Engineer: The target is a DOMON-like domain-containing protein from Pseudomonadota, with this sequence: MTIKLLHCHSATPNDSIDSLSVEIERDAEAGLTLRYRLAGHLEKILIPAAKPSAAGDGLWRHTCFEAFAAAAGTSAYREFNFSPSREWAAYAFGDYRARRPWSIGTPPVIEVSQPQDQLLLTARIAADDLPAGDRLTLGLTAVIESIDGNLSYWALHHPGEKPDFHDRAGFVYPLDSILSDNPLK

The starting minibinder is: MKKTLEEILLEAVEEVMEDEGINEYWAIYLIRQVLRKKKKAGRLEEFKREFESKKNLREQVDYLFEQVKF

Predicted complex (target, then binder):
Amino acid sequence: MTIKLLHCHSATPNDSIDSLSVEIERDAEAGLTLRYRLAGHLEKILIPAAKPSAAGDGLWRHTCFEAFAAAAGTSAYREFNFSPSREWAAYAFGDYRARRPWSIGTPPVIEVSQPQDQLLLTARIAADDLPAGDRLTLGLTAVIESIDGNLSYWALHHPGEKPDFHDRAGFVYPLDSILSDNPLK
Amino acid sequence: MKKTLEEILLEAVEEVMEDEGINEYWAIYLIRQVLRKKKKAGRLEEFKREFESKKNLREQVDYLFEQVKF
């Protein structure tokens, strides 16, 4: 179990959020569980209402939690979007923003709750839907939409002067240790 | 289906900037700053009319970016 903070990009300041964190876990099936915790003045944040889980598009234009995954040393990556509405999106890229055909095999499982002054979102990605290869790295990000329409962009690391979640220099979390530490398999 | 003004603006930017490679996260952020400013000033309909009055997409996008100044 590893907990990391996401940081607001300085170009898109937001003073309504106390913290945004993500807990990262690989399960026994080598799938990925991400637990995002948003804390702060949630009355100032536009949170899409929960509904039956379904594929969606343009989710990042609203409050949305995201994960990018790539194998080290490759240009290809996948993007996963998780809405508080329980809508999701999944895309594959062969290079920076270069979409390629791909369909997720197992829809991500999204669970959402709002305890006092917090929004909790758990997303589960099946192992087969992560990029093939060893030494996977993650970019973990979020878009937070305020009730007045302002946006703030949050990430483990912002490589540039402008927000850009597709920049591979931001994929700074190594995800490979659990698979590497199991010599019997 | 009726598109929002934000969607219309983003599509215009994407079409004009196709050759230059646009960072969509930054583009929509800038669009929202303009729209929030115009709405707060009560000038959103004026902005929409001026945007729509331009001769072509390039001039529309140039007009939009002129509104981004801080």
């Amino acid at each position: 179990m590893t907990i990391k903070l996401l940081h607001c990009h300085s170009a898109t300041p937001n003073d309504s959020i106390d913290s945004l964190s993500v807990e990262i876990e690989r399960d026994a099936e080598a799938g990925l569980t991400l637990r995002y915790r948003l804390a702060g003045h949630l009355e100032k944040i536009l949170i899409p209402a929960a509904k039956p889980s379904a594929a969606g598009d343009g989710l990042w234009r609203h409050t949305c939690f995201e994960a990018f995954a790539a194998a080290a040393g490759t240009s290809a990556y996948r993007e996963f979007n998780f809405s508080p509405s329980r809508e999701w999106a999944a895309y594959a890229f062969g290079d920076y923003r270069a979409r390629r055909p791909w369909s997720i095999g197992t829809p991500p499982v999204i669970e959402v709750s709002q305890p006092q002054d917090q929004l909790l979102l758990t997303a589960r990605i099946a192992a087969d839907d992560l990029p093939a290869g060893d030494r996977l790295t993650l970019g973990l990000t979020a878009v937070i939409e305020s009730i007045d329409g302002n946006l703030s962009y949050w990430a483990l690391h912002h490589p540039g002067e402008k927000p850009d979640f597709h920049d591979r220099a931001g994929f700074v979390y190594p995800l490979d240790s659990i698979l590497s530490d199991n010599p019997l398999k | 289906m009726k598109k929002t003004l934000e969607e219309i603006l983003l599509e215009a930017v994407e079409e004009v900037m196709e050759d230059e490679g646009i960072n969509e996260y930054w583009a929509i952020y800038l669009i929202r700053q303009v729209l929030r400013k115009k709405k707060k000033a009560g000038r959103l309909e004026e902005f929409k009319r001026e945007f729509e009055s331009k001769k072509n997409l390039r001039e529309q996008v140039d007009y939009l970016f002129e509104q981004v100044k801080f």

Analyst: All structures and binding outcomes here are computed predictions, not measurements.

Engineer: What happens with isoleucine in place of Leu10, in the binder's first helix?

Analyst: The modelled interaction stays about the same. Leucine only grazes the target's Arg61, whereas isoleucine rests against it. Elsewhere, the binder's Tyr29 loses a hydrogen bond to the backbone of target Ala11. We keep the starting design.

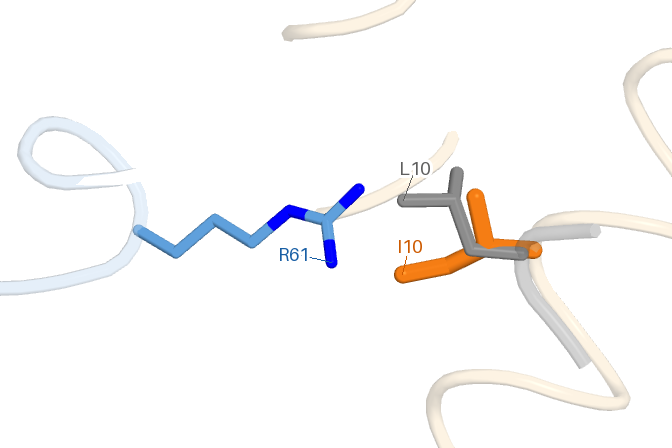
Isoleucine in place of Leu10 beside Arg61, with the old side chain gray, the new one orange and target residues blue. In every panel, a dashed line is a polar contact in that particular model; the text counts only contacts that most of the models share.

Engineer: And tyrosine in place of Glu24, in the second helix?

Analyst: Predicted binding hardly moves. Both side chains lie against the target's Trp60, and tyrosine also reaches its Arg97. That extra contact brings no clear benefit, so Glu24 stays.

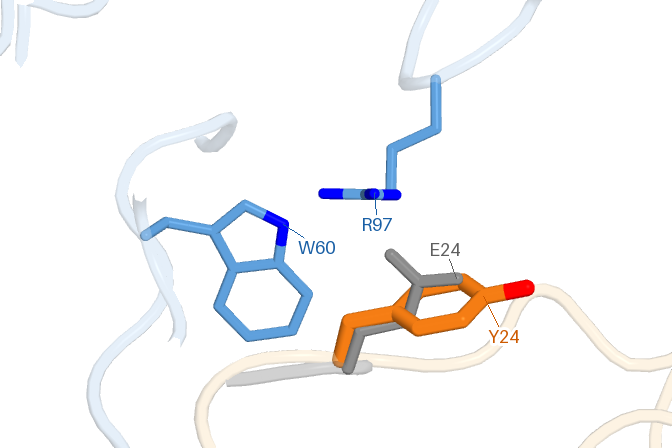
Tyrosine in place of Glu24, with target Trp60 and Arg97.

Engineer: What about methionine in place of Ile28, on that same helix?

Analyst: The modelled interaction gets stronger. Both residues pack against the target's Trp60 and Arg61, and binder Tyr29 loses its bond to the Ala11 backbone, so the contacts don't explain the gain. Perhaps the flexible, unbranched methionine fits this surface more comfortably. This becomes the best design so far.

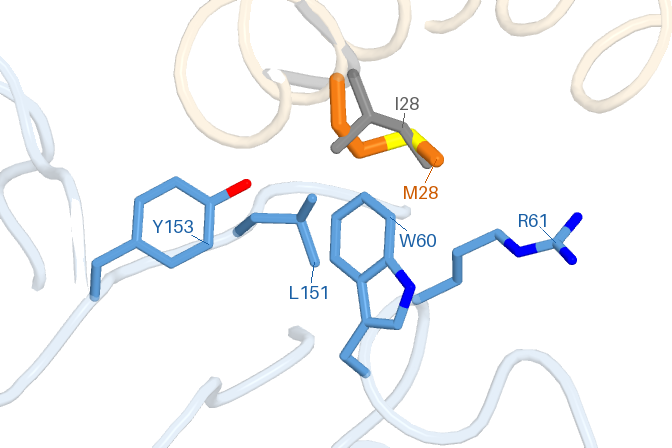
Methionine in place of Ile28, with target Trp60, Arg61, Leu151 and Tyr153.

Engineer: With Met28 carried forward, what does isoleucine in place of Val16 do?

Analyst: It makes no real difference to the modelled interaction. Neither residue at this first-helix position keeps in contact with the target, and Val16 remains.

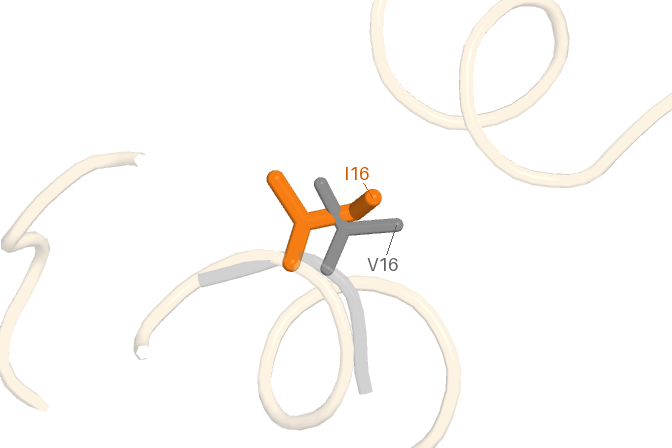
Isoleucine in place of Val16, with no target residue close enough to draw.

Engineer: How does histidine in place of Tyr29 fare?

Analyst: The modelled interaction weakens. From the second helix, tyrosine packs against the target's Thr12, Leu151 and Tyr153, while histidine keeps only Thr12. Farther along, binder Gln33 loses its hydrogen bond to target Asn150, and binder Arg36 loses its contact with Gly149 and its bond to the Asp148 backbone. The smaller, more polar ring probably covers this patch too poorly. We keep tyrosine.

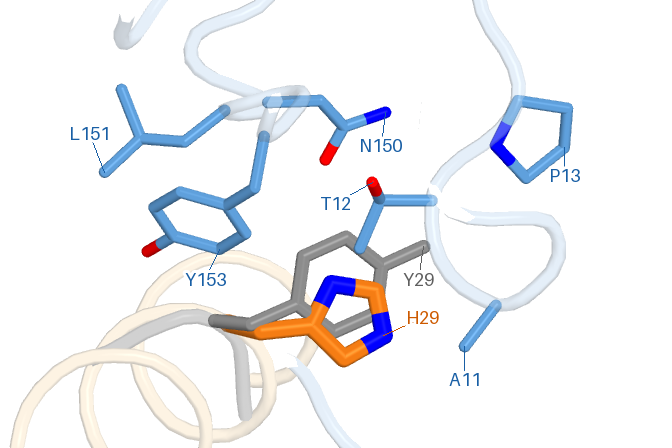
Histidine in place of Tyr29, with target Ala11, Thr12, Pro13, Asn150, Leu151 and Tyr153.

Engineer: And histidine in place of Trp26?

Analyst: Here the modelled interaction gets much weaker. Tryptophan, early in the second helix, lies against the target's loop residues Ala11, Lys162 and Pro163. With histidine, the binder can't be placed reliably, so its new contacts are unknown. The broad tryptophan ring plausibly anchors the binder between those loops, and it stays.

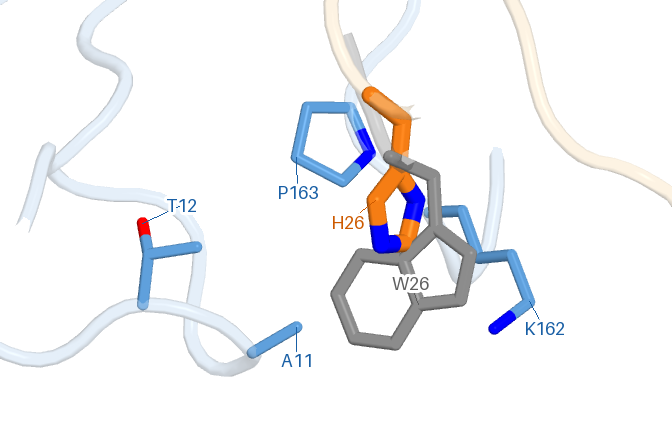
Histidine in place of Trp26, with target Ala11, Thr12, Lys162 and Pro163.

Engineer: What comes of arginine in place of Glu6, in the first helix?

Analyst: A weaker modelled interaction. Glutamate brushes the target's Arg61, while arginine brushes its Glu145. Binder Leu10 gains contact with Arg61, but binder Glu7 loses its salt bridge to that residue, and binder Arg36 loses its bond to the Asp148 backbone. Adding positive charge near Arg61 may unsettle this region. Glu6 is retained.

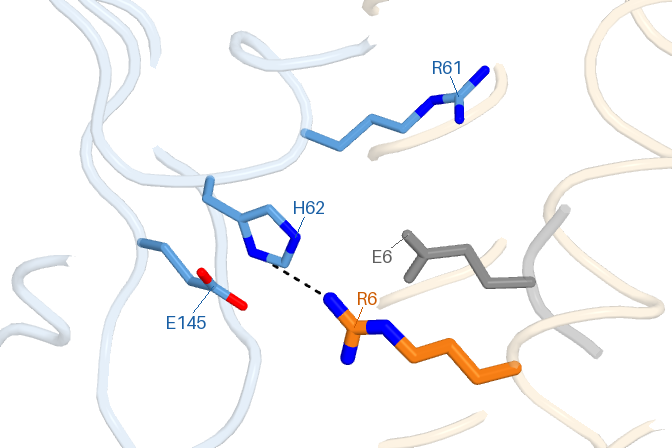
Arginine in place of Glu6, with target Arg61, His62 and Glu145.

Engineer: How about aspartate in place of Glu52, in the third helix?

Analyst: The modelled interaction is essentially unchanged. The swap shortens an acidic side chain that has no lasting target contact in either form, and it isn't adopted.

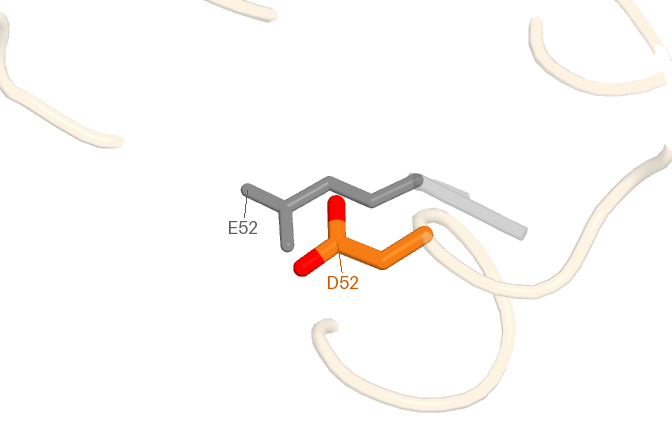
Aspartate in place of Glu52, with no target residue within drawing range.

Engineer: What does glutamate in place of Arg36 do?

Analyst: It weakens the modelled interaction. This second-helix arginine lies along the target's Asp148, Gly149 and Asn150. It forms a salt bridge with Asp148 and hydrogen bonds to that residue's backbone and to Asn150. Glutamate gives these up and puts a negative charge near Asp148, which probably repels it. Although binder Tyr29 regains its bond to Ala11, arginine stays.

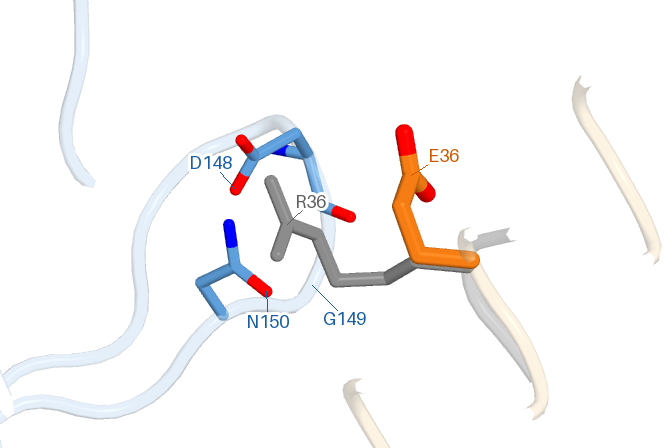
Glutamate in place of Arg36, with target Asp148, Gly149 and Asn150.

Engineer: And glutamine in place of Arg32, a helical turn earlier?

Analyst: The modelled interaction becomes far weaker. Arginine makes a salt bridge with the target's Glu145, hydrogen bonds to the backbones of Arg61 and Gly149, and packs on Leu151. Glutamine holds only the Leu151 contact, likely because it lacks the reach and charge for the rest. Binder Tyr29 again recovers its Ala11 bond, but we keep Arg32.

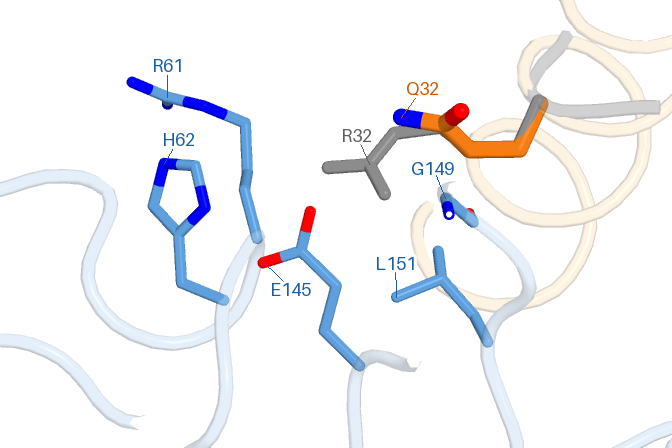
Glutamine in place of Arg32, with target Arg61, His62, Glu145, Gly149 and Leu151.

Engineer: What happens with phenylalanine in place of Leu10?

Analyst: This step strengthens the modelled interaction. In the best design so far, leucine packs on the target's Trp60, whereas phenylalanine covers both Trp60 and Arg61. Its larger, flat ring may suit them better than leucine or the earlier isoleucine. The gain comes even though binder Glu7 loses its salt bridge to Arg61 and binder Arg36 its bond to the Asp148 backbone. Phe10 is carried forward with Met28.

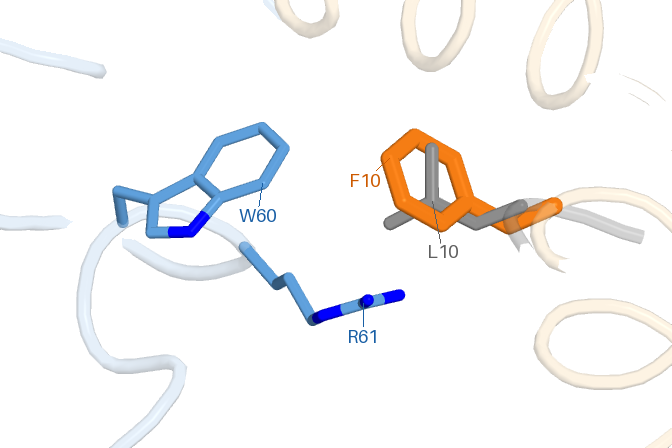
Phenylalanine in place of Leu10, with target Trp60 and Arg61.

Engineer: From there, how does aspartate in place of Met28 fare?

Analyst: The modelled interaction weakens sharply. Methionine now touches the target's Leu151 as well as Trp60 and Arg61. Aspartate keeps Trp60 and forms a salt bridge with Arg61, but misses Leu151. Binder Tyr25 also loses contact with target His166, and binder Arg36 its hydrogen bond to Asn150. Tucking a charge into this largely nonpolar spot probably costs more than the bridge repays, so Met28 stays.

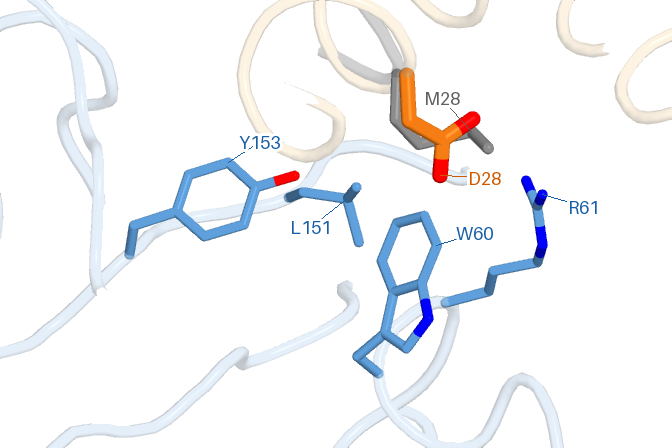
Aspartate in place of Met28, with target Trp60, Arg61, Leu151 and Tyr153.

Engineer: And glutamate in place of Phe10?

Analyst: That makes the modelled interaction much weaker. Glutamate touches the target's Arg61 and forms a salt bridge with it, but gives up phenylalanine's packing on Trp60. Nonpolar surface seems to matter more here than charge pairing. We keep Phe10.

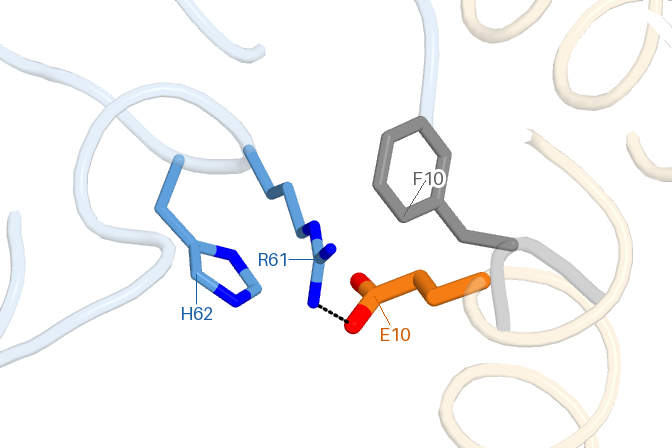
Glutamate in place of Phe10, with target Arg61 and His62 and the old binder laid onto the new pose.

Engineer: What about methionine in place of Leu9, next door?

Analyst: The modelled interaction holds roughly level. Unlike their neighbour Phe10, neither residue makes steady contact with the target. Leu9 remains.

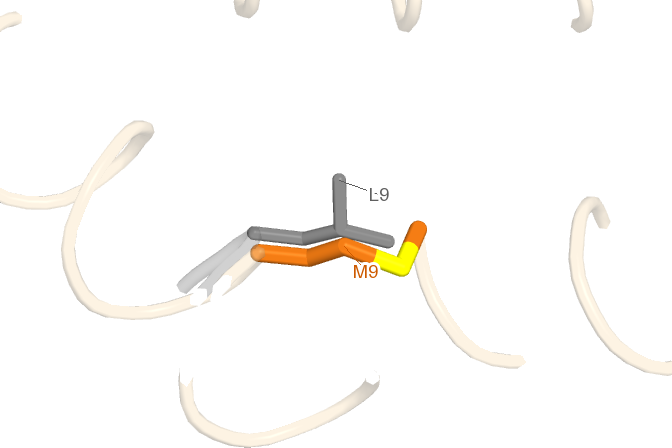
Methionine in place of Leu9, with no target residue near enough to show.

Engineer: What does glutamate in place of Lys48 do?

Analyst: Little changes in the modelled interaction. This third-helix position has no regular target contact with either charge, which probably explains why the reversal is tolerated. Lysine stays.

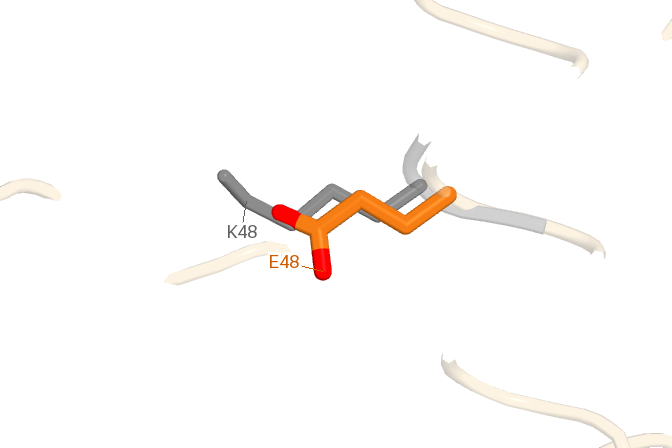
Glutamate in place of Lys48, with no target residue close enough to draw.

Engineer: And glutamate in place of Ala41, late in the second helix?

Analyst: The modelled interaction is about as strong as before. Neither alanine nor the longer, charged glutamate settles against the target, so the swap is left out.

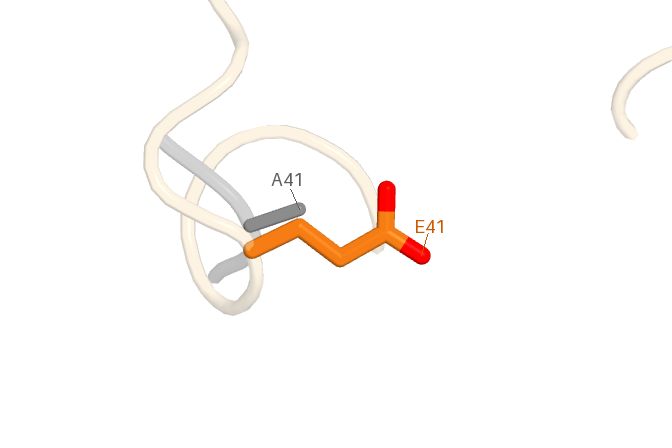
Glutamate in place of Ala41, with no target residue within drawing range.

Engineer: Which design comes out best overall?

Analyst: The one with phenylalanine in place of Leu10 and methionine in place of Ile28. Its modelled interaction is far stronger than that of the starting design, and its interface is predicted with confidence. The sequence is: MKKTLEEILFEAVEEVMEDEGINEYWAMYLIRQVLRKKKKAGRLEEFKREFESKKNLREQVDYLFEQVKF

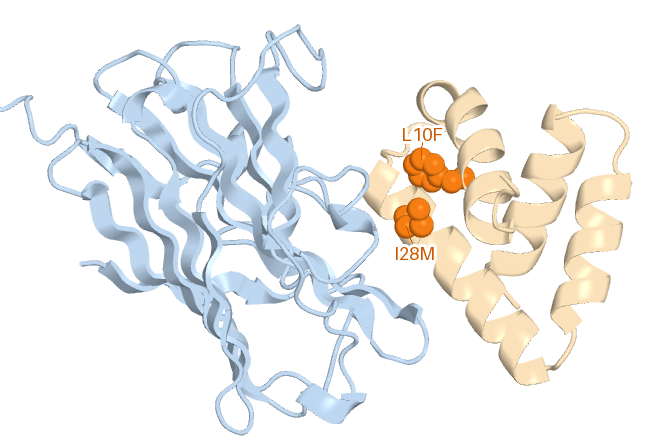
The whole final complex, with the target pale blue, the binder pale orange and the changed side chains, Phe10 and Met28, as orange spheres.

Engineer: So what does this target want from a binder?

Analyst: The predictions favor a binder whose second helix carries most of the interface, helped by the first. The target's Trp60 and Arg61 are best covered by nonpolar side chains, an aromatic ring at binder position 10 and methionine at 28. Large aromatics suit positions 26 and 29, with tryptophan against the target's Ala11, Lys162 and Pro163, and tyrosine against its Thr12, Leu151 and Tyr153. Arginine is favored at 32 and 36, pairing with the target's Glu145 and Asp148, and glutamate is preferred over arginine at 6, near Arg61.

Binder Tyr25 packs against the target's Trp60, Tyr153, Phe165 and His166, while binder Asn23 and Gln33 add hydrogen bonds, though no step tests these positions. The swaps away from the interface change little.

The predictions argue against shrinking the rings at 26 or 29 to histidine, removing the positive charge at 32 or 36, and putting an acid at 10 or 28, even when it forms a salt bridge with the target's Arg61.